# Designing a minibinder against an ABC transporter ATPase

The target was the ATPase component of an ABC-type multidrug transport system from Oenococcus.

Target sequence: MAYLSLKEINKSYGSKVAFHHQDFSFSKNEIVFFVGKNGVGKTTLMEIIVGLNQIDEGEIILDKRELKVPYDLSSREKFSFLPTEDQLIDFLTARENLSYFAEIYRIKKYQDKIGDLIKDYQFSDQEGKLIKGYSKGMKRRLSLALIDLINSPIIVLDEPSLGLDIYNVNFLRKKLPEYRSEGKLVIVTSHDLLLCQRLADRVYLFSDNKIIEYQTGEIDKIERGILDSYETNSY

Starting binder, 72 residues: MTLRELVEEMHNQVAAAFEATGRLPSFPGMFVEEMERAKARGLDNDESDLLPEVRALFREFMDEFIEELRRR

Predicted structure:
Amino acid sequence: MAYLSLKEINKSYGSKVAFHHQDFSFSKNEIVFFVGKNGVGKTTLMEIIVGLNQIDEGEIILDKRELKVPYDLSSREKFSFLPTEDQLIDFLTARENLSYFAEIYRIKKYQDKIGDLIKDYQFSDQEGKLIKGYSKGMKRRLSLALIDLINSPIIVLDEPSLGLDIYNVNFLRKKLPEYRSEGKLVIVTSHDLLLCQRLADRVYLFSDNKIIEYQTGEIDKIERGILDSYETNSY
Amino acid sequence: MTLRELVEEMHNQVAAAFEATGRLPSFPGMFVEEMERAKARGLDNDESDLLPEVRALFREFMDEFIEELRRR
């Protein structure tokens, strides 16, 4: 039985159809990648999953219960979403950001937890420095520390490696399997096939007309499928 | 618009985003836009040295919001 299921979903924007009777299923302890060219529904699906966008028809089932659409607060709390842009307060320090979010999310006894996050995410030597001075990679690491602090069962990452140097991509490579081992579902969009090859348990390939599911051992088929989707309109 | 009002507006956007979605908007765009609004309103200030006051005011509004959440 799937942990999260989207069944017979339909979504349109005026005359543009994003999904027509489409199904998706996801399990606990799983890393699933969405791959494919831009503009073919990956972002729309991620937004639907986390409750930022509404389906027109269909069902969303989490842990054997149909979620109310639009999502209520308790449903939204099951999902942590990291969009392409980090959502941090630039004129606060790392500790101040984590503390503020801990208070808002009502995380109990968070001071020791934040201390551990500062250390584990390599901010011990950044005490007193404001986020506005951080590199993109440092902001991404702090965003991941925030995801750990919130501790949702489902983690959704939109292009999490985009613009990162190899050090911070390696940090991500170590972190995502840890989430999986903790029983979490991790959903990732990415154009980085090496990252996909290293991390994915399953892959959904998005193209103009269809979405094809692959297993991790099918990376050559995934690469061919991506290249074919770009070559449809060239000679 | 006073600096206090500007910082209150910044924090109100954070609070509203959290109330509506459980997520926060990106601050870099908001902070730059709010500073441009202050400048466009003819606020005479040294923008290079506003950060300590902005931080102090923001913490004040953070504390007020946290107290409000605790009362619910």

The target site combined nonpolar and aromatic side chains (Ile89, Phe91, Tyr100, Phe101, Ile104, Tyr105) with charged ones (Arg76, Glu96, Glu103). The binder met it mainly with helices 1 and 3 and the loop after helix 1. All structures and binding outcomes here were computed, and none was measured.

## Trial 1: V14I, F18Y, R23Y

The predicted affinity of the V14I, F18Y, R23Y variant came out ahead of the starting design's. Loop residue Arg23 had only grazed the target, whereas Tyr23 packed against the target's Val50, Leu52, Phe79 and Phe81 and hydrogen-bonded to the Val50 backbone. In helix 1, Tyr18 kept the contacts with target Ile104 and Tyr105, while Ile14 largely withdrew from target Tyr100.

An aromatic ring plausibly suited the nonpolar patch better than arginine, although no change was tested alone. This variant became the working design.

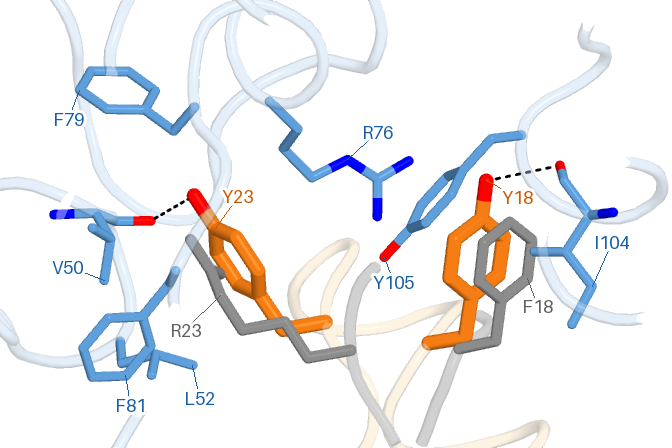
R23Y and F18Y near target Val50, Leu52, Phe81, Ile104 and Tyr105, with old side chains gray, new ones orange and target residues blue. Dashes in these pictures mark polar contacts in a single prediction; the text follows the consensus of the predictions, so the two can differ.

## Trial 2: Y23W, P52A, M62Q

As a result of Y23W, P52A and M62Q, much predicted affinity was lost. Tyr23 had occupied the nonpolar patch. In helix 3, Met62 had rested on target Tyr100, and Pro52 had made no lasting contact. The variant had no reliable pose, so contacts could not explain the loss, and it was discarded.

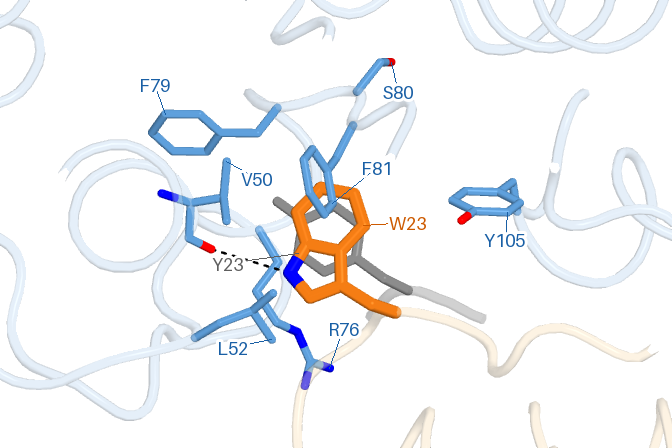
Y23W near target Val50, Leu52, Phe79 and Phe81.

## Trial 3: M30Q

The change modeled here was M30Q, and it appeared to leave binding unaffected. Neither methionine nor glutamine at this helix 2 position touched the target consistently, which probably explained the tolerance. The working design kept Met30.

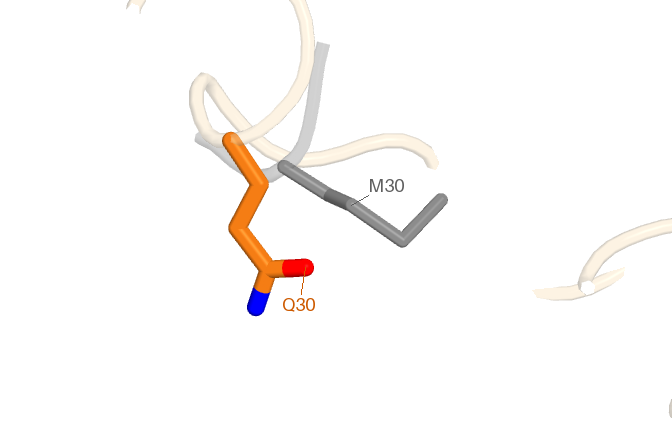
M30Q, with no target residue near enough to draw.

## Trial 4: L24W, F65L

With L24W and F65L installed, the design was predicted to be an inferior binder. Loop residue Leu24 had packed against target Phe101 and hydrogen-bonded through its backbone to target Gln87. Phe65, in helix 3, had lain against target Ile104. Tryptophan may have crowded the first site, or leucine underfilled the second, but the pose was too uncertain to tell. Neither was kept.

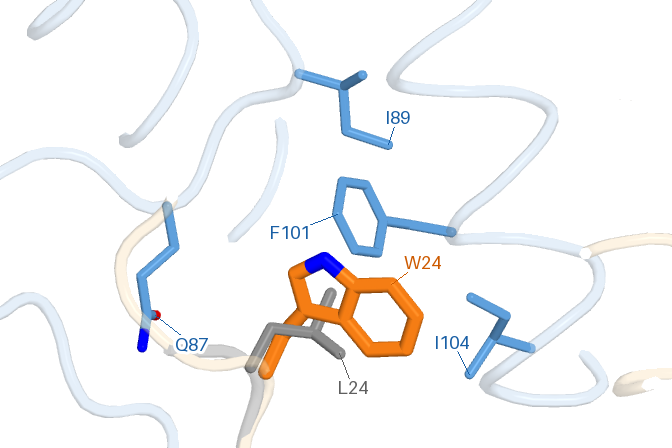
L24W near target Gln87, Ile89, Phe101 and Ile104.

## Trial 5: Y18F, P25Q, R70K

The predicted effect of Y18F, P25Q and R70K on binding was a large reduction. The changes removed a hydroxyl beside target Ile104 and Tyr105, replaced a rigid loop proline near target Gln87, and shortened helix 3's salt-bridge partner for target Glu103. No dependable pose emerged to separate these effects, and the working design stood.

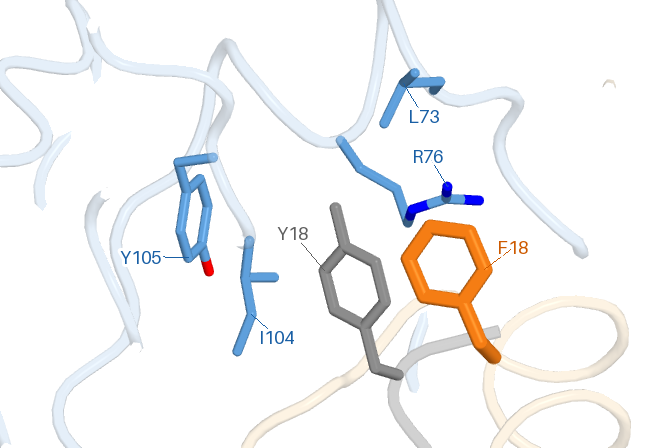
Y18F near target Leu73, Arg76, Ile104 and Tyr105.

## Trial 6: E34I, M62Q

The E34I, M62Q variant came out far ahead of the working design in predicted affinity. Glu34, in helix 2, had made no stable contact, but Ile34 packed against target Phe91. Gln62 lay against target Tyr100, as methionine had. The binder's Met30 also reached target Ile89, and its Ser26 reached target Glu85.

Replacing a charge with a hydrocarbon beside an aromatic ring plausibly helped seat helix 2, though the credit belonged to the pair. Both changes were carried forward.

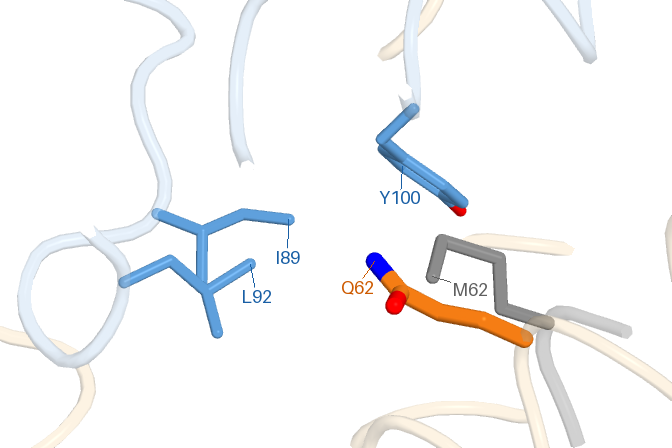
M62Q near target Ile89, Leu92 and Tyr100.

## Trial 7: R55W, F58V, R59Y

R55W, F58V and R59Y together cost a great deal of predicted affinity. In helix 3, both arginines had formed salt bridges with target Glu96. Arg55 had also hydrogen-bonded to the target's Phe91 backbone, and Phe58 had packed against target Ile89, Phe91 and Leu92.

The variant could not be placed reliably. Losing both positive charges and a large ring probably undermined this part of the interface, and the changes were dropped.

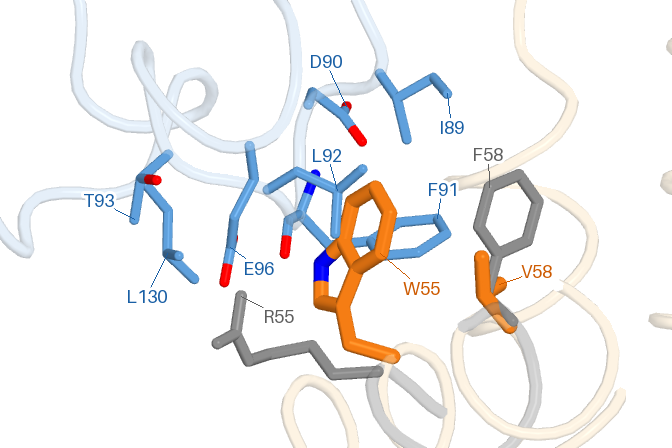
R55W and F58V, overlaid on the earlier pose, near target Ile89, Phe91, Leu92 and Glu96.

## Trial 8: I66L, L69I

Modeled together, I66L and L69I appeared to impair binding. Near the end of helix 3, Leu66 kept the contacts with target Tyr100 and Glu103 and added Ile104. Position 69 kept its backbone hydrogen bond to target Arg106. Elsewhere, binder Gly22 lost its bond to target Arg76, while binder Glu47 gained a salt bridge to target Lys132. These mixed shifts did not clearly explain the decline, and neither change was adopted.

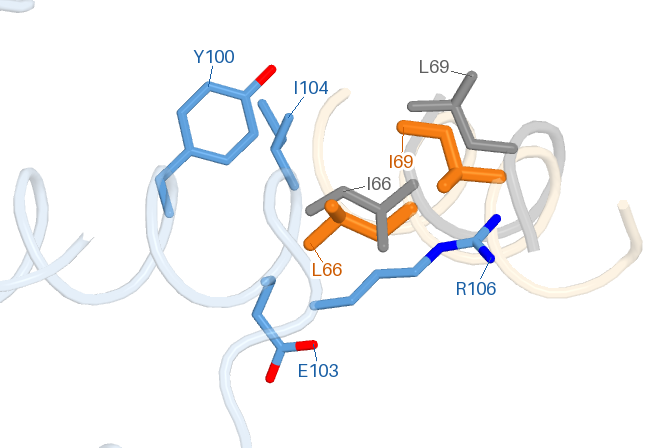
I66L and L69I near target Tyr100, Glu103, Ile104 and Arg106.

## Trial 9: G22S, Y23H, F27V

With G22S, Y23H and F27V in the loop, the design was predicted to be a far poorer binder. Ser22 hydrogen-bonded to target Arg76, His23 retained the bond to the target's Val50 backbone, and Val27 gained packing against target Leu88 and Ile89. However, binder Ser26 lost target Glu85, and Ile34 lost target Phe91.

The reshaped loop may have gained local contacts at its neighbors' expense. The variant was set aside.

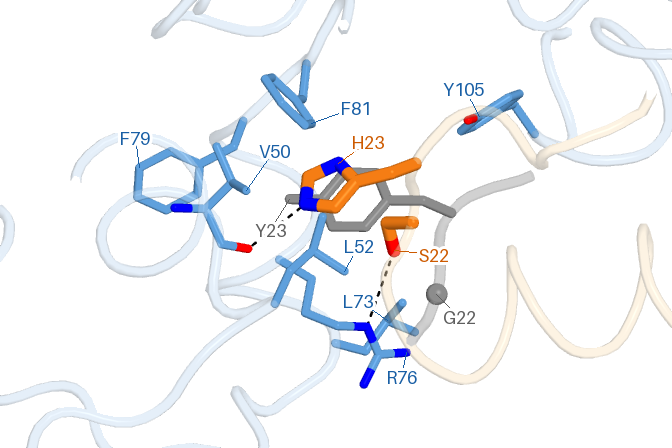
Y23H and G22S near target Val50, Leu52, Arg76, Phe81 and Tyr105.

## Trial 10: I34T, F58Y, R70H

Judged against the working design, the effect of I34T, F58Y and R70H was a reduction in predicted binding. The smaller, more polar Thr34 no longer held target Phe91, and Tyr58 lost target Leu92. His70 exchanged the salt bridge with target Glu103 for a backbone hydrogen bond and packing against target Arg106. Binder residues 30 and 31 also lost their backbone bonds to target Asp90.

A looser helix 2 was one plausible cause, though it was not isolated. None of these changes was kept.

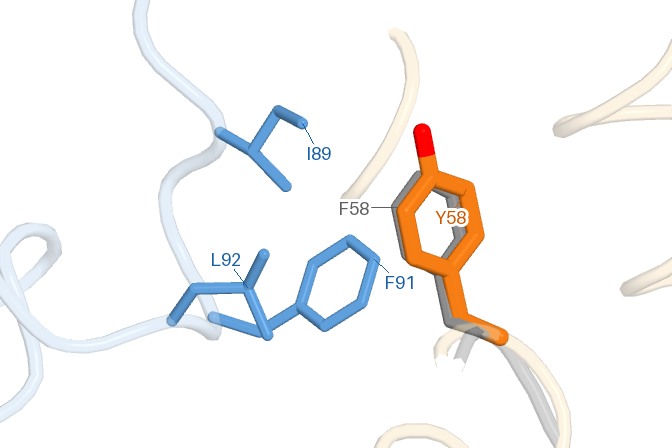
F58Y near target Ile89, Phe91 and Leu92.

## Trial 11: M30Q

On the current working design, the M30Q variant came out far behind in predicted affinity. Met30 now packed against target Ile89 and Phe91 and made a backbone hydrogen bond to target Asp90. Gln30 maintained none of this, and binder Ile34 also lost target Phe91.

The same change had been neutral in trial 3, when position 30 was not engaged. Once it faced nonpolar target residues, a polar amide was apparently a poor substitute. Met30 stayed.

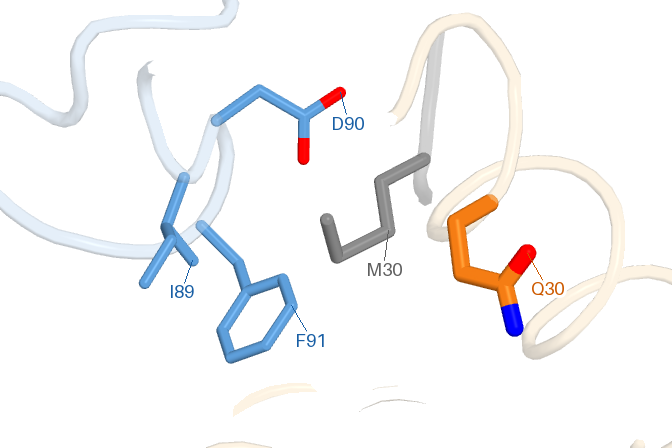
M30Q near target Ile89, Asp90 and Phe91.

## Trial 12: P28H, G29Y, L69W

As a result of P28H, G29Y and L69W, predicted affinity was neither gained nor lost. Trp69 added packing against target Ile104 and Arg106 and hydrogen bonds to the target's Glu103 and Ile104 backbone. In the loop, His28 gave up proline's contact with target Glu85, Tyr29 found no stable partner, and Ser26 also lost Glu85. Gains and losses may have canceled, and the working design was unchanged.

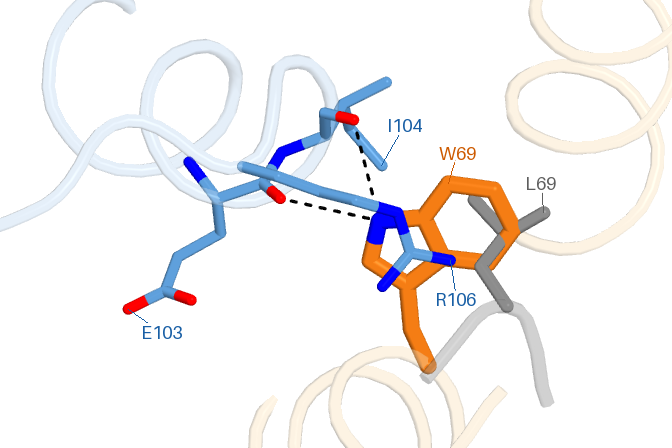
L69W near target Glu103, Ile104 and Arg106.

## Trial 13: G29N

G29N was modeled alone, and it appeared to enhance binding. Like glycine, Asn29 only brushed target Asp90, so contacts did not explain the gain. Asparagine tolerates many glycine-like backbone conformations and may have steadied the turn into helix 2. The change joined the working design.

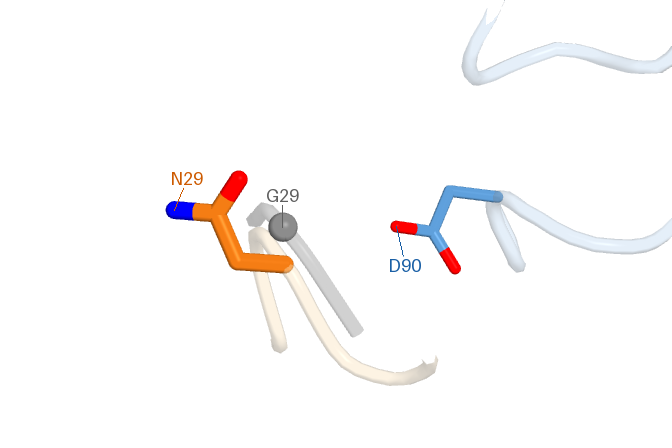
G29N near target Asp90.

## Trial 14: Y23W, P25Q

With Y23W and P25Q installed, the design was predicted to bind far more weakly. Tyr23 had packed against target Val50, Leu52 and Phe81, while Pro25 had scarcely reached target Gln87. The variant gave no trustworthy pose, leaving either loop change a possible cause, and it was not retained.

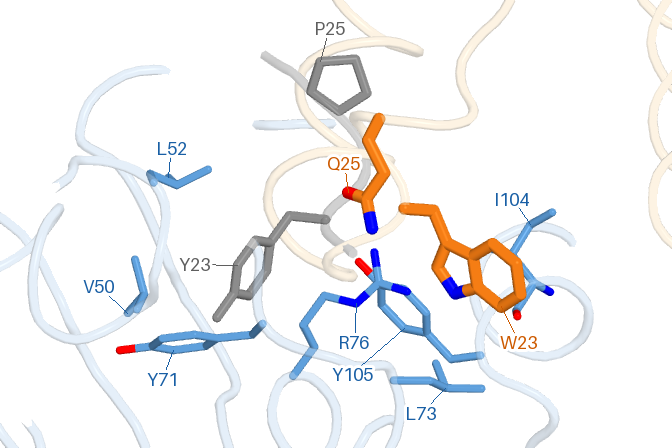
Y23W and P25Q, overlaid on the earlier pose, near target Val50, Leu52, Arg76 and Tyr105.

## Trial 15: Y23W

The predicted effect of Y23W alone was neutral. Trp23 preserved tyrosine's packing and its hydrogen bond to the target's Val50 backbone. It also reached target Arg76, Phe79 and Ser80, without evident benefit, so Tyr23 stayed.

Because tryptophan was tolerated, P25Q was implicated in trial 14, at least alongside Trp23, and it had also been present in trial 5. Proline probably mattered by constraining the loop.

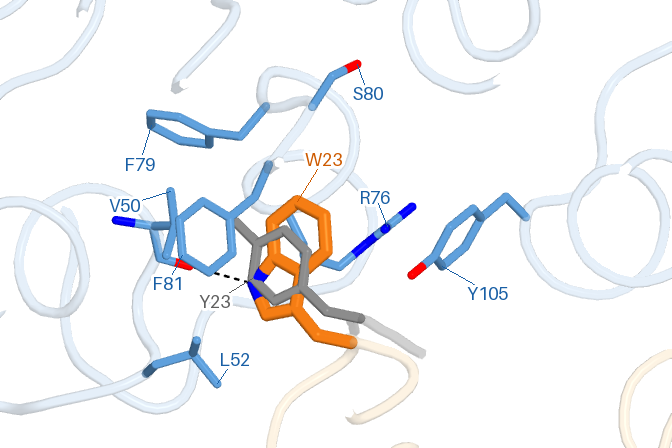
Y23W near target Val50, Leu52, Arg76, Phe79 and Phe81.

## The resulting design

The best design came from trial 13 and carried V14I, F18Y, R23Y, G29N, E34I and M62Q. It had a confidently modeled interface and was predicted to bind far better than the starting design.

Final sequence: MTLRELVEEMHNQIAAAYEATGYLPSFPNMFVEIMERAKARGLDNDESDLLPEVRALFREFQDEFIEELRRR

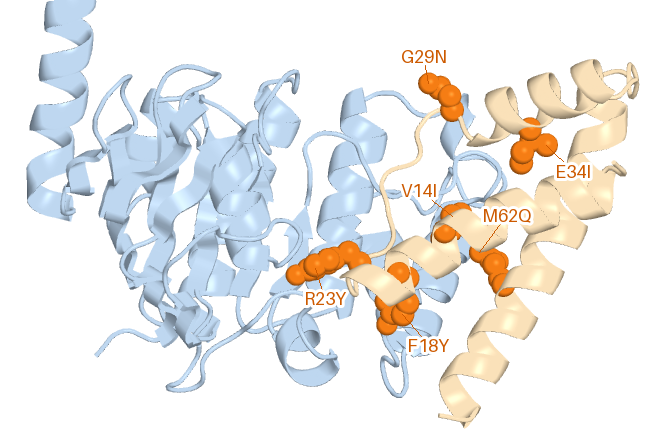
The final complex, with the target pale blue, the binder pale orange and side chains differing from the start as orange spheres.

## What the target wanted

The predictions favored nonpolar packing around the target's Ile89 and Phe91, supplied by binder Met30, Phe31, Ile34, Val54 and Phe58. They also favored tyrosine or tryptophan at binder position 23, against the target's Val50, Leu52 and Phe81. Binder Tyr18, Leu24, Phe65 and Ile66 covered the target surface around Tyr100 and Ile104. Positive charges completed the interface, with binder Arg55 and Arg59 facing target Glu96 and Arg70 facing target Glu103, although these were only ever changed in combinations.

In the binder's loop, the predictions favored keeping Pro25 and placing asparagine at 29. They argued against glutamine at an engaged position 30 and, less directly, against polar residues at 34 or loss of the arginines. Extra contacts alone did not ensure better predicted binding, especially when established ones were lost nearby.